How does an antibody grip a surface where flat, greasy rings sit right beside charges of both signs? That was the problem posed by a largely helical site on the Death on curing protein from Stappia. Covering a ring can pay well, but any polar group stripped of its water along the way needs a new partner. All the structures and binding effects I describe were computed, and none was measured.

Here is the target: MAEPFWLTVADIDLIVRKVGINYPGHFIEAYPQKRNDLEAAVHRPWHKCMYGGEQDLTVLAADYIYAIGKAHAFSDGNKRVAFLAAKAFLELNYLRLTEPEEGFFAQPIKDLMANEIDTARLAALLAANVAWIDDDEH

And here is the starting antibody Fv: VH: QVELVQSGAEVKKPGESLKISCKGSGYTFTDFDIGWVRQAPGKGLEWMGEIQPGDGSTEYSPSFQGQVTISADKSISTAYLQWSSLKASDTAMYYCARTGPYGSIFDYWGQGTLVTVSS VL: DIALTQPASVSGSPGQSITISCTGTSSDVLSSRFLSWYQQHPGKAPKLMIYSVSERKSGVSNRFSGSKSGNTASLTISGLQAEDEADYYCSSYDFSRKIAVFGGGTKLTVL

This is the structural model for those sequences.
Amino acid sequence: MAEPFWLTVADIDLIVRKVGINYPGHFIEAYPQKRNDLEAAVHRPWHKCMYGGEQDLTVLAADYIYAIGKAHAFSDGNKRVAFLAAKAFLELNYLRLTEPEEGFFAQPIKDLMANEIDTARLAALLAANVAWIDDDEH
Amino acid sequence: QVELVQSGAEVKKPGESLKISCKGSGYTFTDFDIGWVRQAPGKGLEWMGEIQPGDGSTEYSPSFQGQVTISADKSISTAYLQWSSLKASDTAMYYCARTGPYGSIFDYWGQGTLVTVSS
Amino acid sequence: DIALTQPASVSGSPGQSITISCTGTSSDVLSSRFLSWYQQHPGKAPKLMIYSVSERKSGVSNRFSGSKSGNTASLTISGLQAEDEADYYCSSYDFSRKIAVFGGGTKLTVL
Repeated sequence: MAEPFWLTVADIDLIVRKVGINYPGHFIEAYPQKRNDLEAAVHRPWHKCMYGGEQDLTVLAADYIYAIGKAHAFSDGNKRVAFLAAKAFLELNYLRLTEPEEGFFAQPIKDLMANEIDTARLAALLAANVAWIDDDEH
Repeated sequence: QVELVQSGAEVKKPGESLKISCKGSGYTFTDFDIGWVRQAPGKGLEWMGEIQPGDGSTEYSPSFQGQVTISADKSISTAYLQWSSLKASDTAMYYCARTGPYGSIFDYWGQGTLVTVSS
Repeated sequence: DIALTQPASVSGSPGQSITISCTGTSSDVLSSRFLSWYQQHPGKAPKLMIYSVSERKSGVSNRFSGSKSGNTASLTISGLQAEDEADYYCSSYDFSRKIAVFGGGTKLTVL
């Protein structure tokens, strides 16, 4: 099975700028003292794959959400950035994530951050809402 | 299967040079970094530095900067640790270990190379 | 200045739980999510047990668990067995300086 394509810290920077453009009134400032936490968060799913043996793209996407959300690297929008990162990761790997309704993942992500559900539960919700992207569409 | 095989034990005198090797197999050598870890007799593990074999870039512990040279020859999947002038205090076990490119988490280790430096 | 402090030794009896601590000189060192734990038996190379603070490497017994609180990480071994007698090291990575550090090591004795 082919290794997943992975996000970079630069990809997160692009997402942060996109959040600021698409949600006026959000001032997003990266905390310099959180740089190591952000770096670790962005690379955590790669470690889960390589050292933990995890190969399920939706589990890895849920790990992106957990890691980026917990890093608290930004002044605002940490959960939104985390969600968009997971969406970007899935699309990079030929899975399109579609919310059944706007804001569908907001409560599950809040529950994950509060440790009321685990990444396996969030991964199951993601898996129910993804579809493969056709190669000629990609 | 991932394997790191190190060169054999060395017995040296102070002032001599030495180059020890670590050959990786069972994976794409340039996809991972190689770190070097010292363990003096009866002591703990000390990170010395690491190399990304793909571009030859190196990082050194401040404690070892200028005292050793880490290098690699990616054409033969081999990393090296080198001294220009050994000291008695260099007597130790030296491990190479594989780590991913995103921080130093060492998942595979060589068997170790014992270096003994005595007059 | 990055250092990781571990107790020199801990001991426990078979079946008990023990905890080995790893304290950073700065909370920024342990705010990294790349803290790892290694087991080393005498005469052998170290073995990766825990990565990313609390994640077990595949194949490692669920008797081993990791956690972090403030600037202290902990390795907990439950149901202690004779084969757990070894030296244990924590390690952390500073992305901004691109350096790694090992703790001083903890000798676990199983009584």

I number each chain sequentially, without an antibody numbering scheme, and call the binder's residues heavy or light. In the starting model, the heavy loops lay against target H43, W46, H47 and Y51, while the light chain reached from target N36, past R44 and K48, to G52. A script chose the swaps, making each on the best design so far, which I call the baseline.

The first candidate carried light Y51→F, and its predicted binding was judged better than the start's. This framework tyrosine had rested against target H47, K48, Y51 and G52, with a hydrogen bond to the G52 backbone. Phenylalanine kept the packing and gave up the bond. Perhaps the hydroxyl cost more to pull out of water than its bond repaid. The swap joined the baseline.

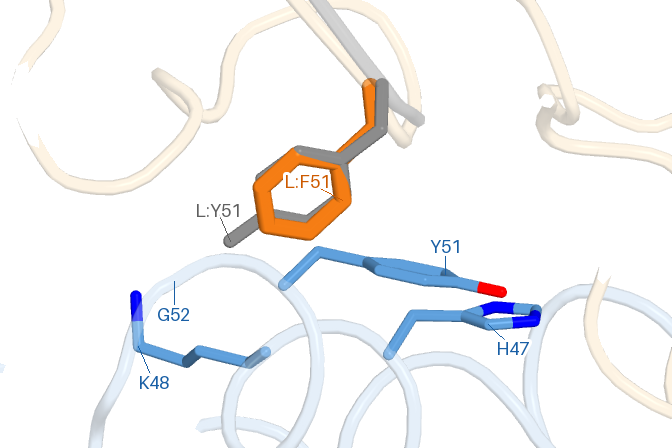
Light Y51→F is shown with the old side chain in gray, the new one in orange, and target H47, K48, Y51 and G52 in blue. The close-ups each come from a single predicted structure, whose polar contacts are dashed; the discussion ignores those that don't recur across predictions.

With light D28→F, binding was likely to be far poorer. This CDR-L1 aspartate had made no lasting contact with the target, and the variant could not be placed reliably, so contacts offered no explanation. The aspartate may have helped shape its loop, and it stayed.

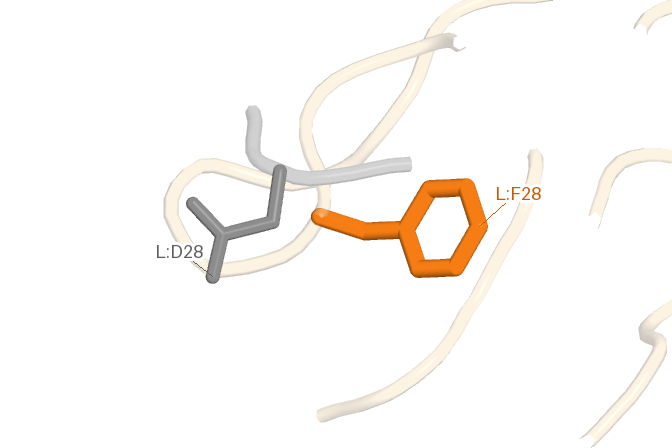
Light D28→F is laid onto the earlier design's pose, with no target residue near enough to draw.

Heavy G100→R rendered the binder much less sticky in the prediction. The glycine, in CDR-H3, had hydrogen-bonded through its backbone to target Y51; with arginine, no dependable binding arrangement emerged. Glycine fits spaces and adopts backbone angles that other residues cannot, so I suspect a long, charged side chain crowded or distorted the loop.

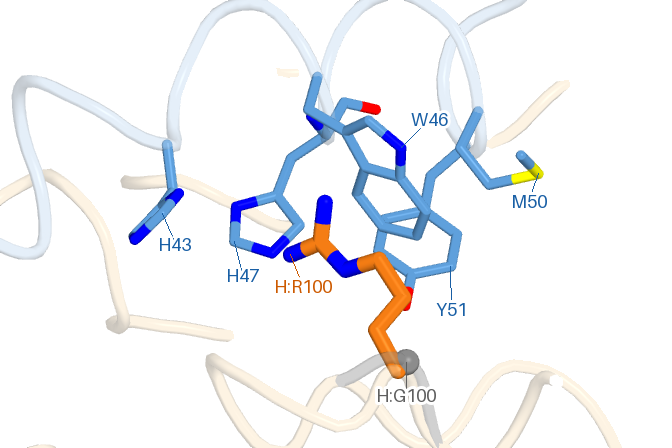
Heavy G100→R is overlaid on the earlier pose, among target H43, W46, H47, M50 and Y51.

The light D94→Y candidate was compared with the baseline, and its modelled binding came out worse. In CDR-L3, the aspartate had only grazed target N36, and tyrosine found no consistent partner at all. The larger side chain bought no new packing, although so faint an original contact hardly explained the loss.

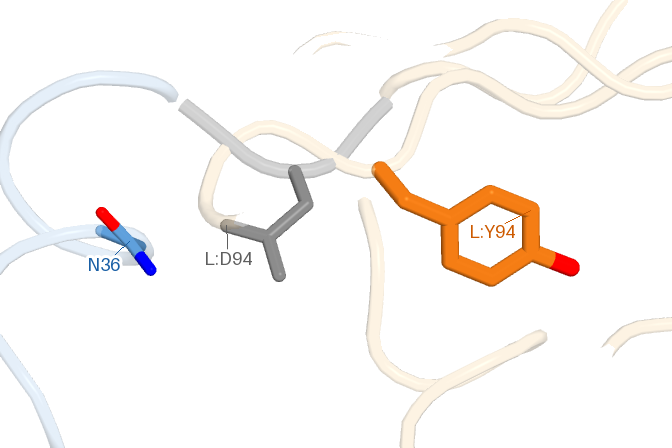
Light D94→Y is shown beside target N36.

Once light E55→K was made, binding was expected to be far weaker. The CDR-L2 glutamate had formed salt bridges with target R44 and K48, and the lysine variant had no trustworthy placement. The natural inference is electrostatic: reversing the charge removed an attraction and pointed a positive group at an already positive patch.

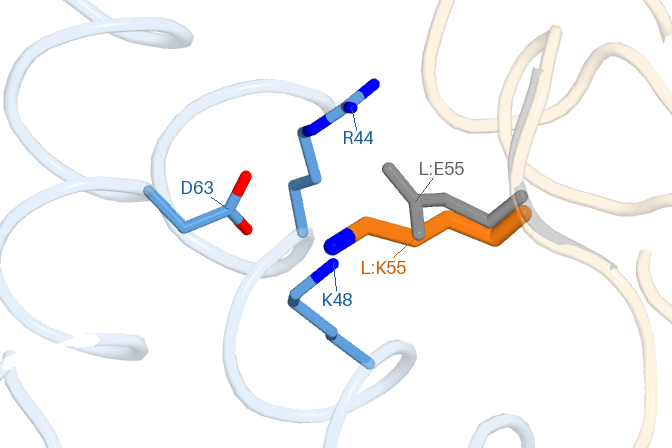
Light E55→K is superimposed on the earlier pose, with target R44, K48 and D63.

Heavy I105→F made the predicted grip much weaker. Isoleucine, in CDR-H3, had nestled against target H47 and Y51. Phenylalanine touched the same residues and even showed a backbone hydrogen bond to target Y51 that this baseline's model lacked. The contacts therefore did not account for the result; possibly a broad, rigid ring fitted less well than a compact, branched chain.

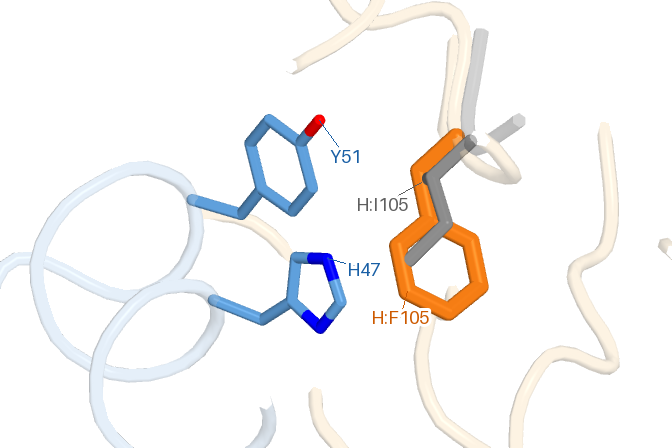
Heavy I105→F appears against target H47 and Y51.

Next came light R33→D, whose computed binding was judged better. In the baseline, this CDR-L1 arginine had merely brushed target D37 and K70. Aspartate formed a salt bridge with target R44. A positive residue with little to do had thus given way to a negative one that plausibly complemented the basic patch. This swap was carried forward alongside light F51.

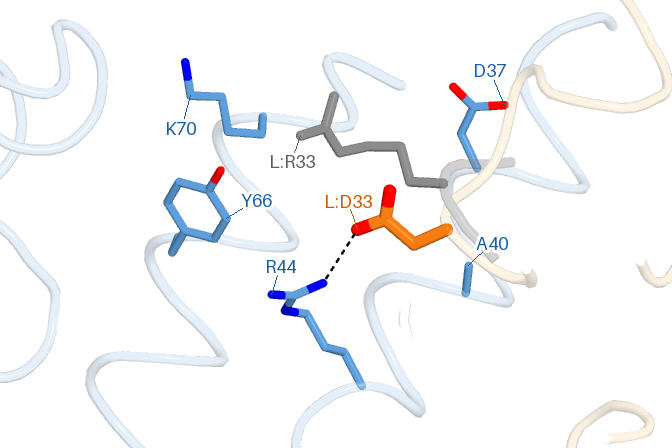
Light R33→D is shown with target D37, A40, R44, Y66 and K70.

With heavy I105→Y, the predicted affinity was poorer. Tyrosine still lay against target H47 and Y51, but the backbone hydrogen bond that isoleucine made to target Y51 in this baseline disappeared. So did the one from the heavy Y102 backbone to target H47, although light D94 gained a bond to target N36. The bulkier ring may have nudged CDR-H3 out of position.

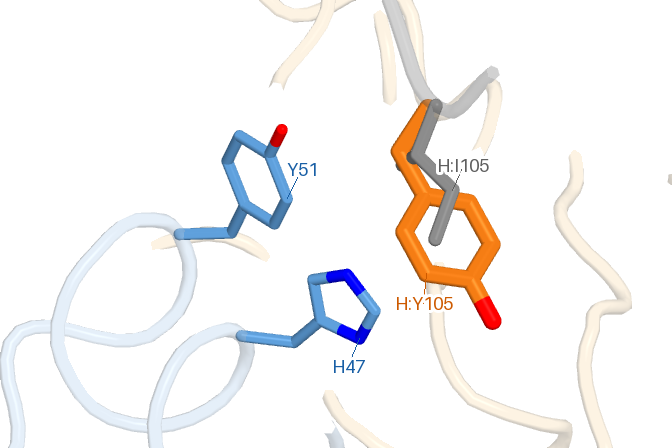
Heavy I105→Y is drawn next to target H47 and Y51.

Light F34→V left the modelled binder about as sticky as before. The CDR-L1 phenylalanine had leaned on target E39 and A40, whereas valine reached only A40. Apparently the ring's extra reach added little, and a smaller nonpolar group could serve here. With no clear gain, the baseline kept its phenylalanine.

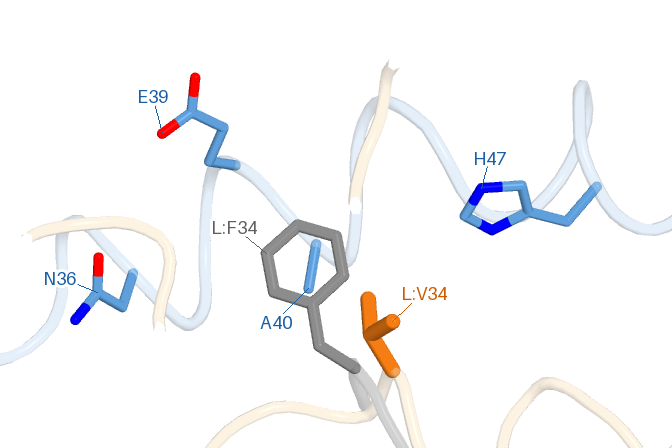
Light F34→V is shown with target N36, E39, A40 and H47.

Set against the baseline, light S96→H was predicted to bind worse. Serine, in CDR-L3, had scarcely reached target N36. Histidine pressed against target R35 and N36 and added a backbone hydrogen bond to N36, so contacts alone would have misled us. Burying a polar ring beside an arginine may have cost more than it returned.

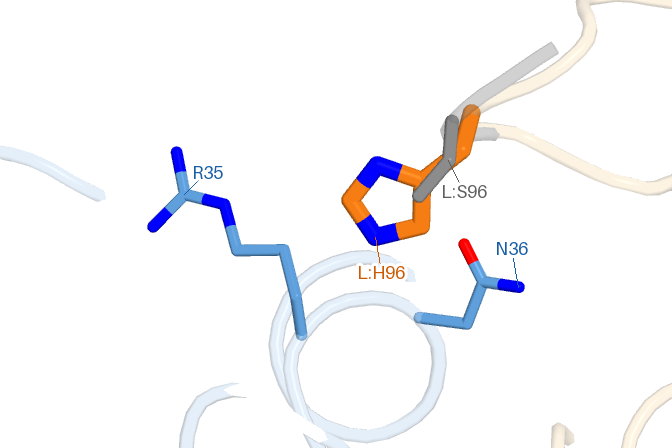
Light S96→H appears alongside target R35 and N36.

After heavy F32→V, binding was expected to be much poorer. This CDR-H1 phenylalanine had packed against target W46 and M50, an indole and a thioether that both make good neighbours for an aromatic ring. Valine held no stable contact with the target. It was still greasy, but probably too short to span the gap.

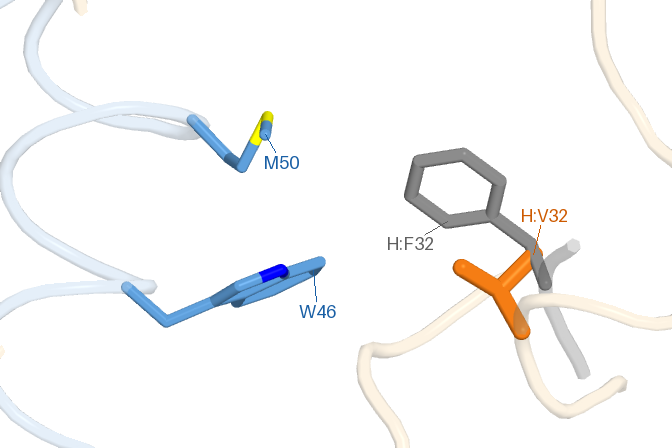
Heavy F32→V is shown facing target W46 and M50.

Light S32→N rendered the binder stickier in the calculation. Serine, in CDR-L1, had sat against target N36. Asparagine instead hydrogen-bonded to target D37 and packed against D37 and A40, while light F34 lost its contact with target A40. The amide seemed to have the reach and the donor group to suit that carboxylate. The swap entered the baseline, joining light F51 and D33.

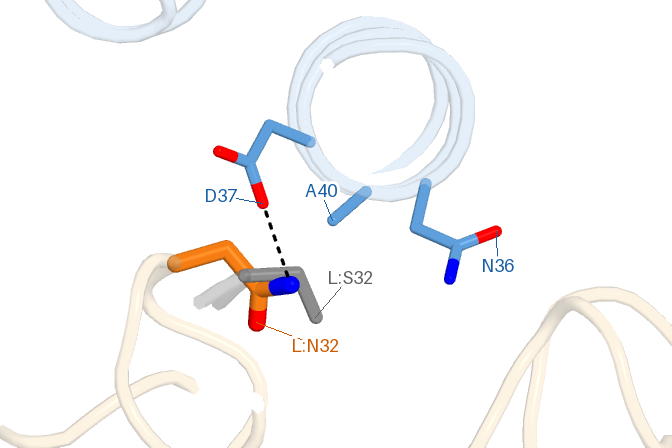
Light S32→N is drawn with target N36, D37 and A40.

The heavy I105→L candidate was then assessed, and its predicted binding was far worse. Isoleucine had packed against target H47 and Y51, with a backbone hydrogen bond to the latter, while the leucine variant settled into no convincing pose. These side chains are isomers, differing in where they branch. Taken with the phenylalanine and tyrosine results, this suggested that the position depended on isoleucine's particular shape.

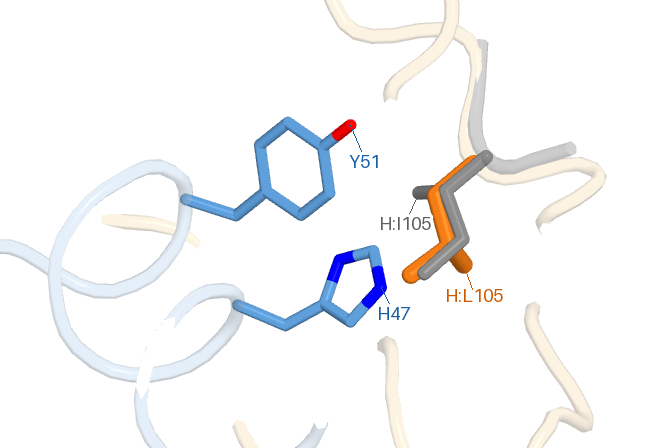
Heavy I105→L is placed on the earlier pose, beside target H47 and Y51.

With heavy D107→E, binding was likely to be comparable. Either acid, at this CDR-H3 position, rested against target Y51. The backbone hydrogen bonds from heavy G100 and I105 to that tyrosine dropped out with no evident penalty, a caution against leaning too hard on any one modelled bond. The baseline retained aspartate.

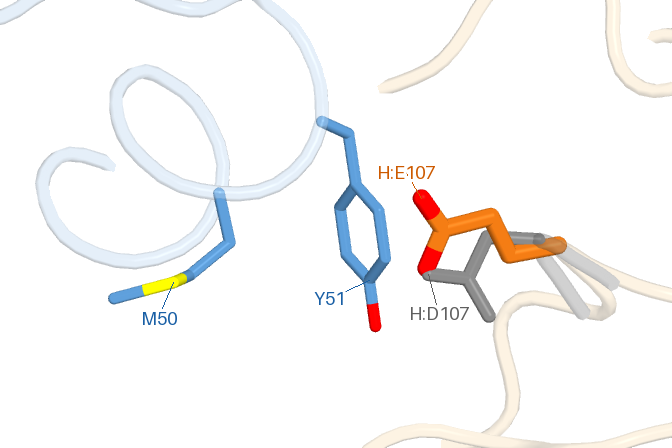
Heavy D107→E is shown near target M50 and Y51.

Light F51→Y made the binder far less sticky by prediction. Restoring the tyrosine preserved the packing against target H47, K48, Y51 and G52 and brought back the hydrogen bond to the G52 backbone. Elsewhere, light F34 regained target A40, and light F95 slipped off target N36. The comparison had now favored phenylalanine in both directions and in different backgrounds, consistent with a hydroxyl that was costly to bury.

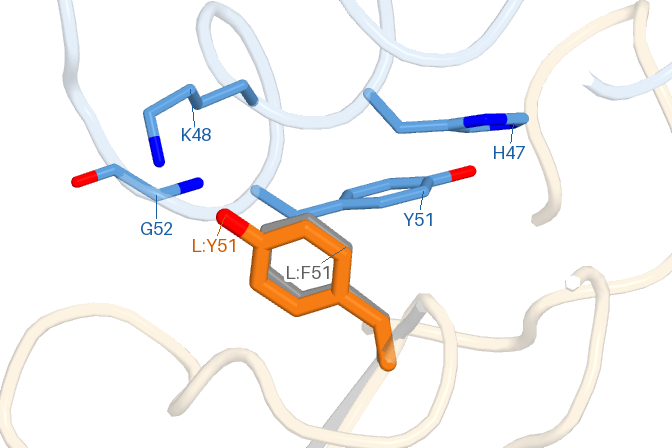
Light F51→Y appears among target H47, K48, Y51 and G52.

When light N32→H was weighed against the baseline, its computed binding was worse. Asparagine's hydrogen bond to target D37 and its packing against D37 and A40 dwindled to glancing contact. Neighbouring light S31 also lost its bond to target D37. Heavy F32 picked up target W46, and light F34 picked up target A40, but these gains apparently could not replace the polar network.

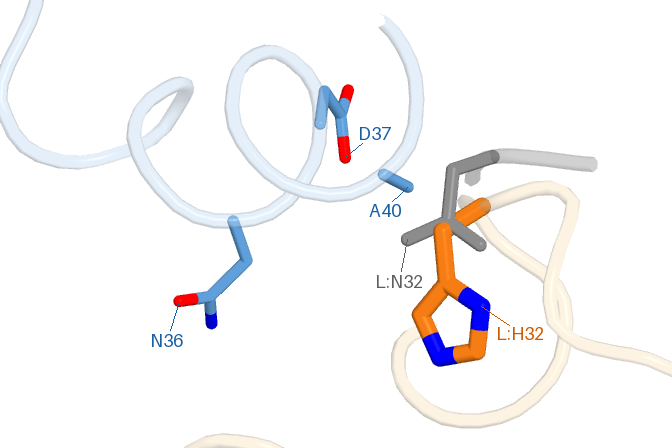
Light N32→H is shown with target N36, D37 and A40.

With light S31→R, binding was expected to be poorer. The CDR-L1 serine had hydrogen-bonded to target D37. Arginine made a salt bridge with that residue and a hydrogen bond to the backbone of target Q33, but light N32 no longer packed against target D37. Pinning down a long, flexible side chain while disturbing its neighbour may have outweighed the new attraction. Serine stayed.

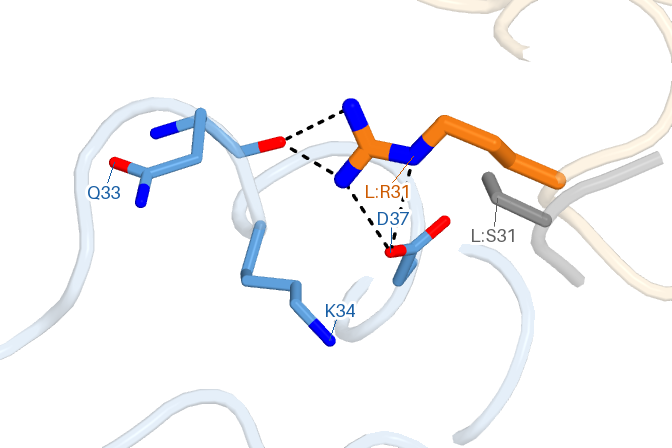
Light S31→R is drawn beside target Q33, K34 and D37.

The best design of the series therefore carried light Y51→F + light R33→D + light S32→N, with the heavy chain unchanged. It was predicted to bind far better than the start, and its interface was modelled with confidence.

Here is its sequence: VH: QVELVQSGAEVKKPGESLKISCKGSGYTFTDFDIGWVRQAPGKGLEWMGEIQPGDGSTEYSPSFQGQVTISADKSISTAYLQWSSLKASDTAMYYCARTGPYGSIFDYWGQGTLVTVSS VL: DIALTQPASVSGSPGQSITISCTGTSSDVLSNDFLSWYQQHPGKAPKLMIFSVSERKSGVSNRFSGSKSGNTASLTISGLQAEDEADYYCSSYDFSRKIAVFGGGTKLTVL

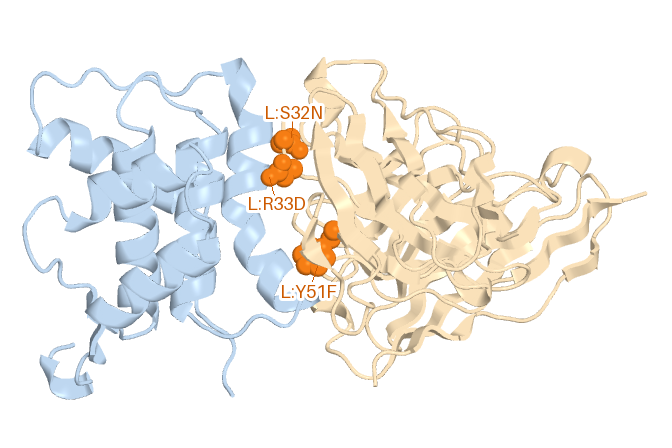
The whole final complex shows the target in pale blue, the binder in pale orange, and the side chains that differ from the start as orange spheres.

So what did this target want from a binder? Over its aromatic patch, the predictions favored closely fitted nonpolar side chains: phenylalanine without a hydroxyl at light 51, against target H47, K48, Y51 and G52; isoleucine at heavy 105, against target H47 and Y51; and a ring at heavy 32, long enough to reach target M50. They also favored keeping glycine at heavy 100. Heavy P101 and Y102 covered target W46, light S58 bonded backbone to backbone with target Y51, and light F95 lay on target N36, E39 and A40, though none of those binder positions was varied.

Over the charged patches, the predictions favored acids at light 55 and light 33, near the basic pair of target R44 and K48, although only light E55 still showed salt bridges in the final model. Facing target D37, they favored small, neutral hydrogen-bond donors, serine at light 31 and asparagine at light 32. There was some latitude for valine at light 34 and glutamate at heavy 107.

The predictions argued against positive charge facing the basic patch, against reshaping heavy 105 or shortening heavy 32, and against the bulkier residues tried at heavy 100 and light 28, 31, 94 and 96, as well as histidine at light 32. Several candidates gained a hydrogen bond and still lost predicted affinity, so an added contact seemed worth having only when the side chain also fitted its surroundings.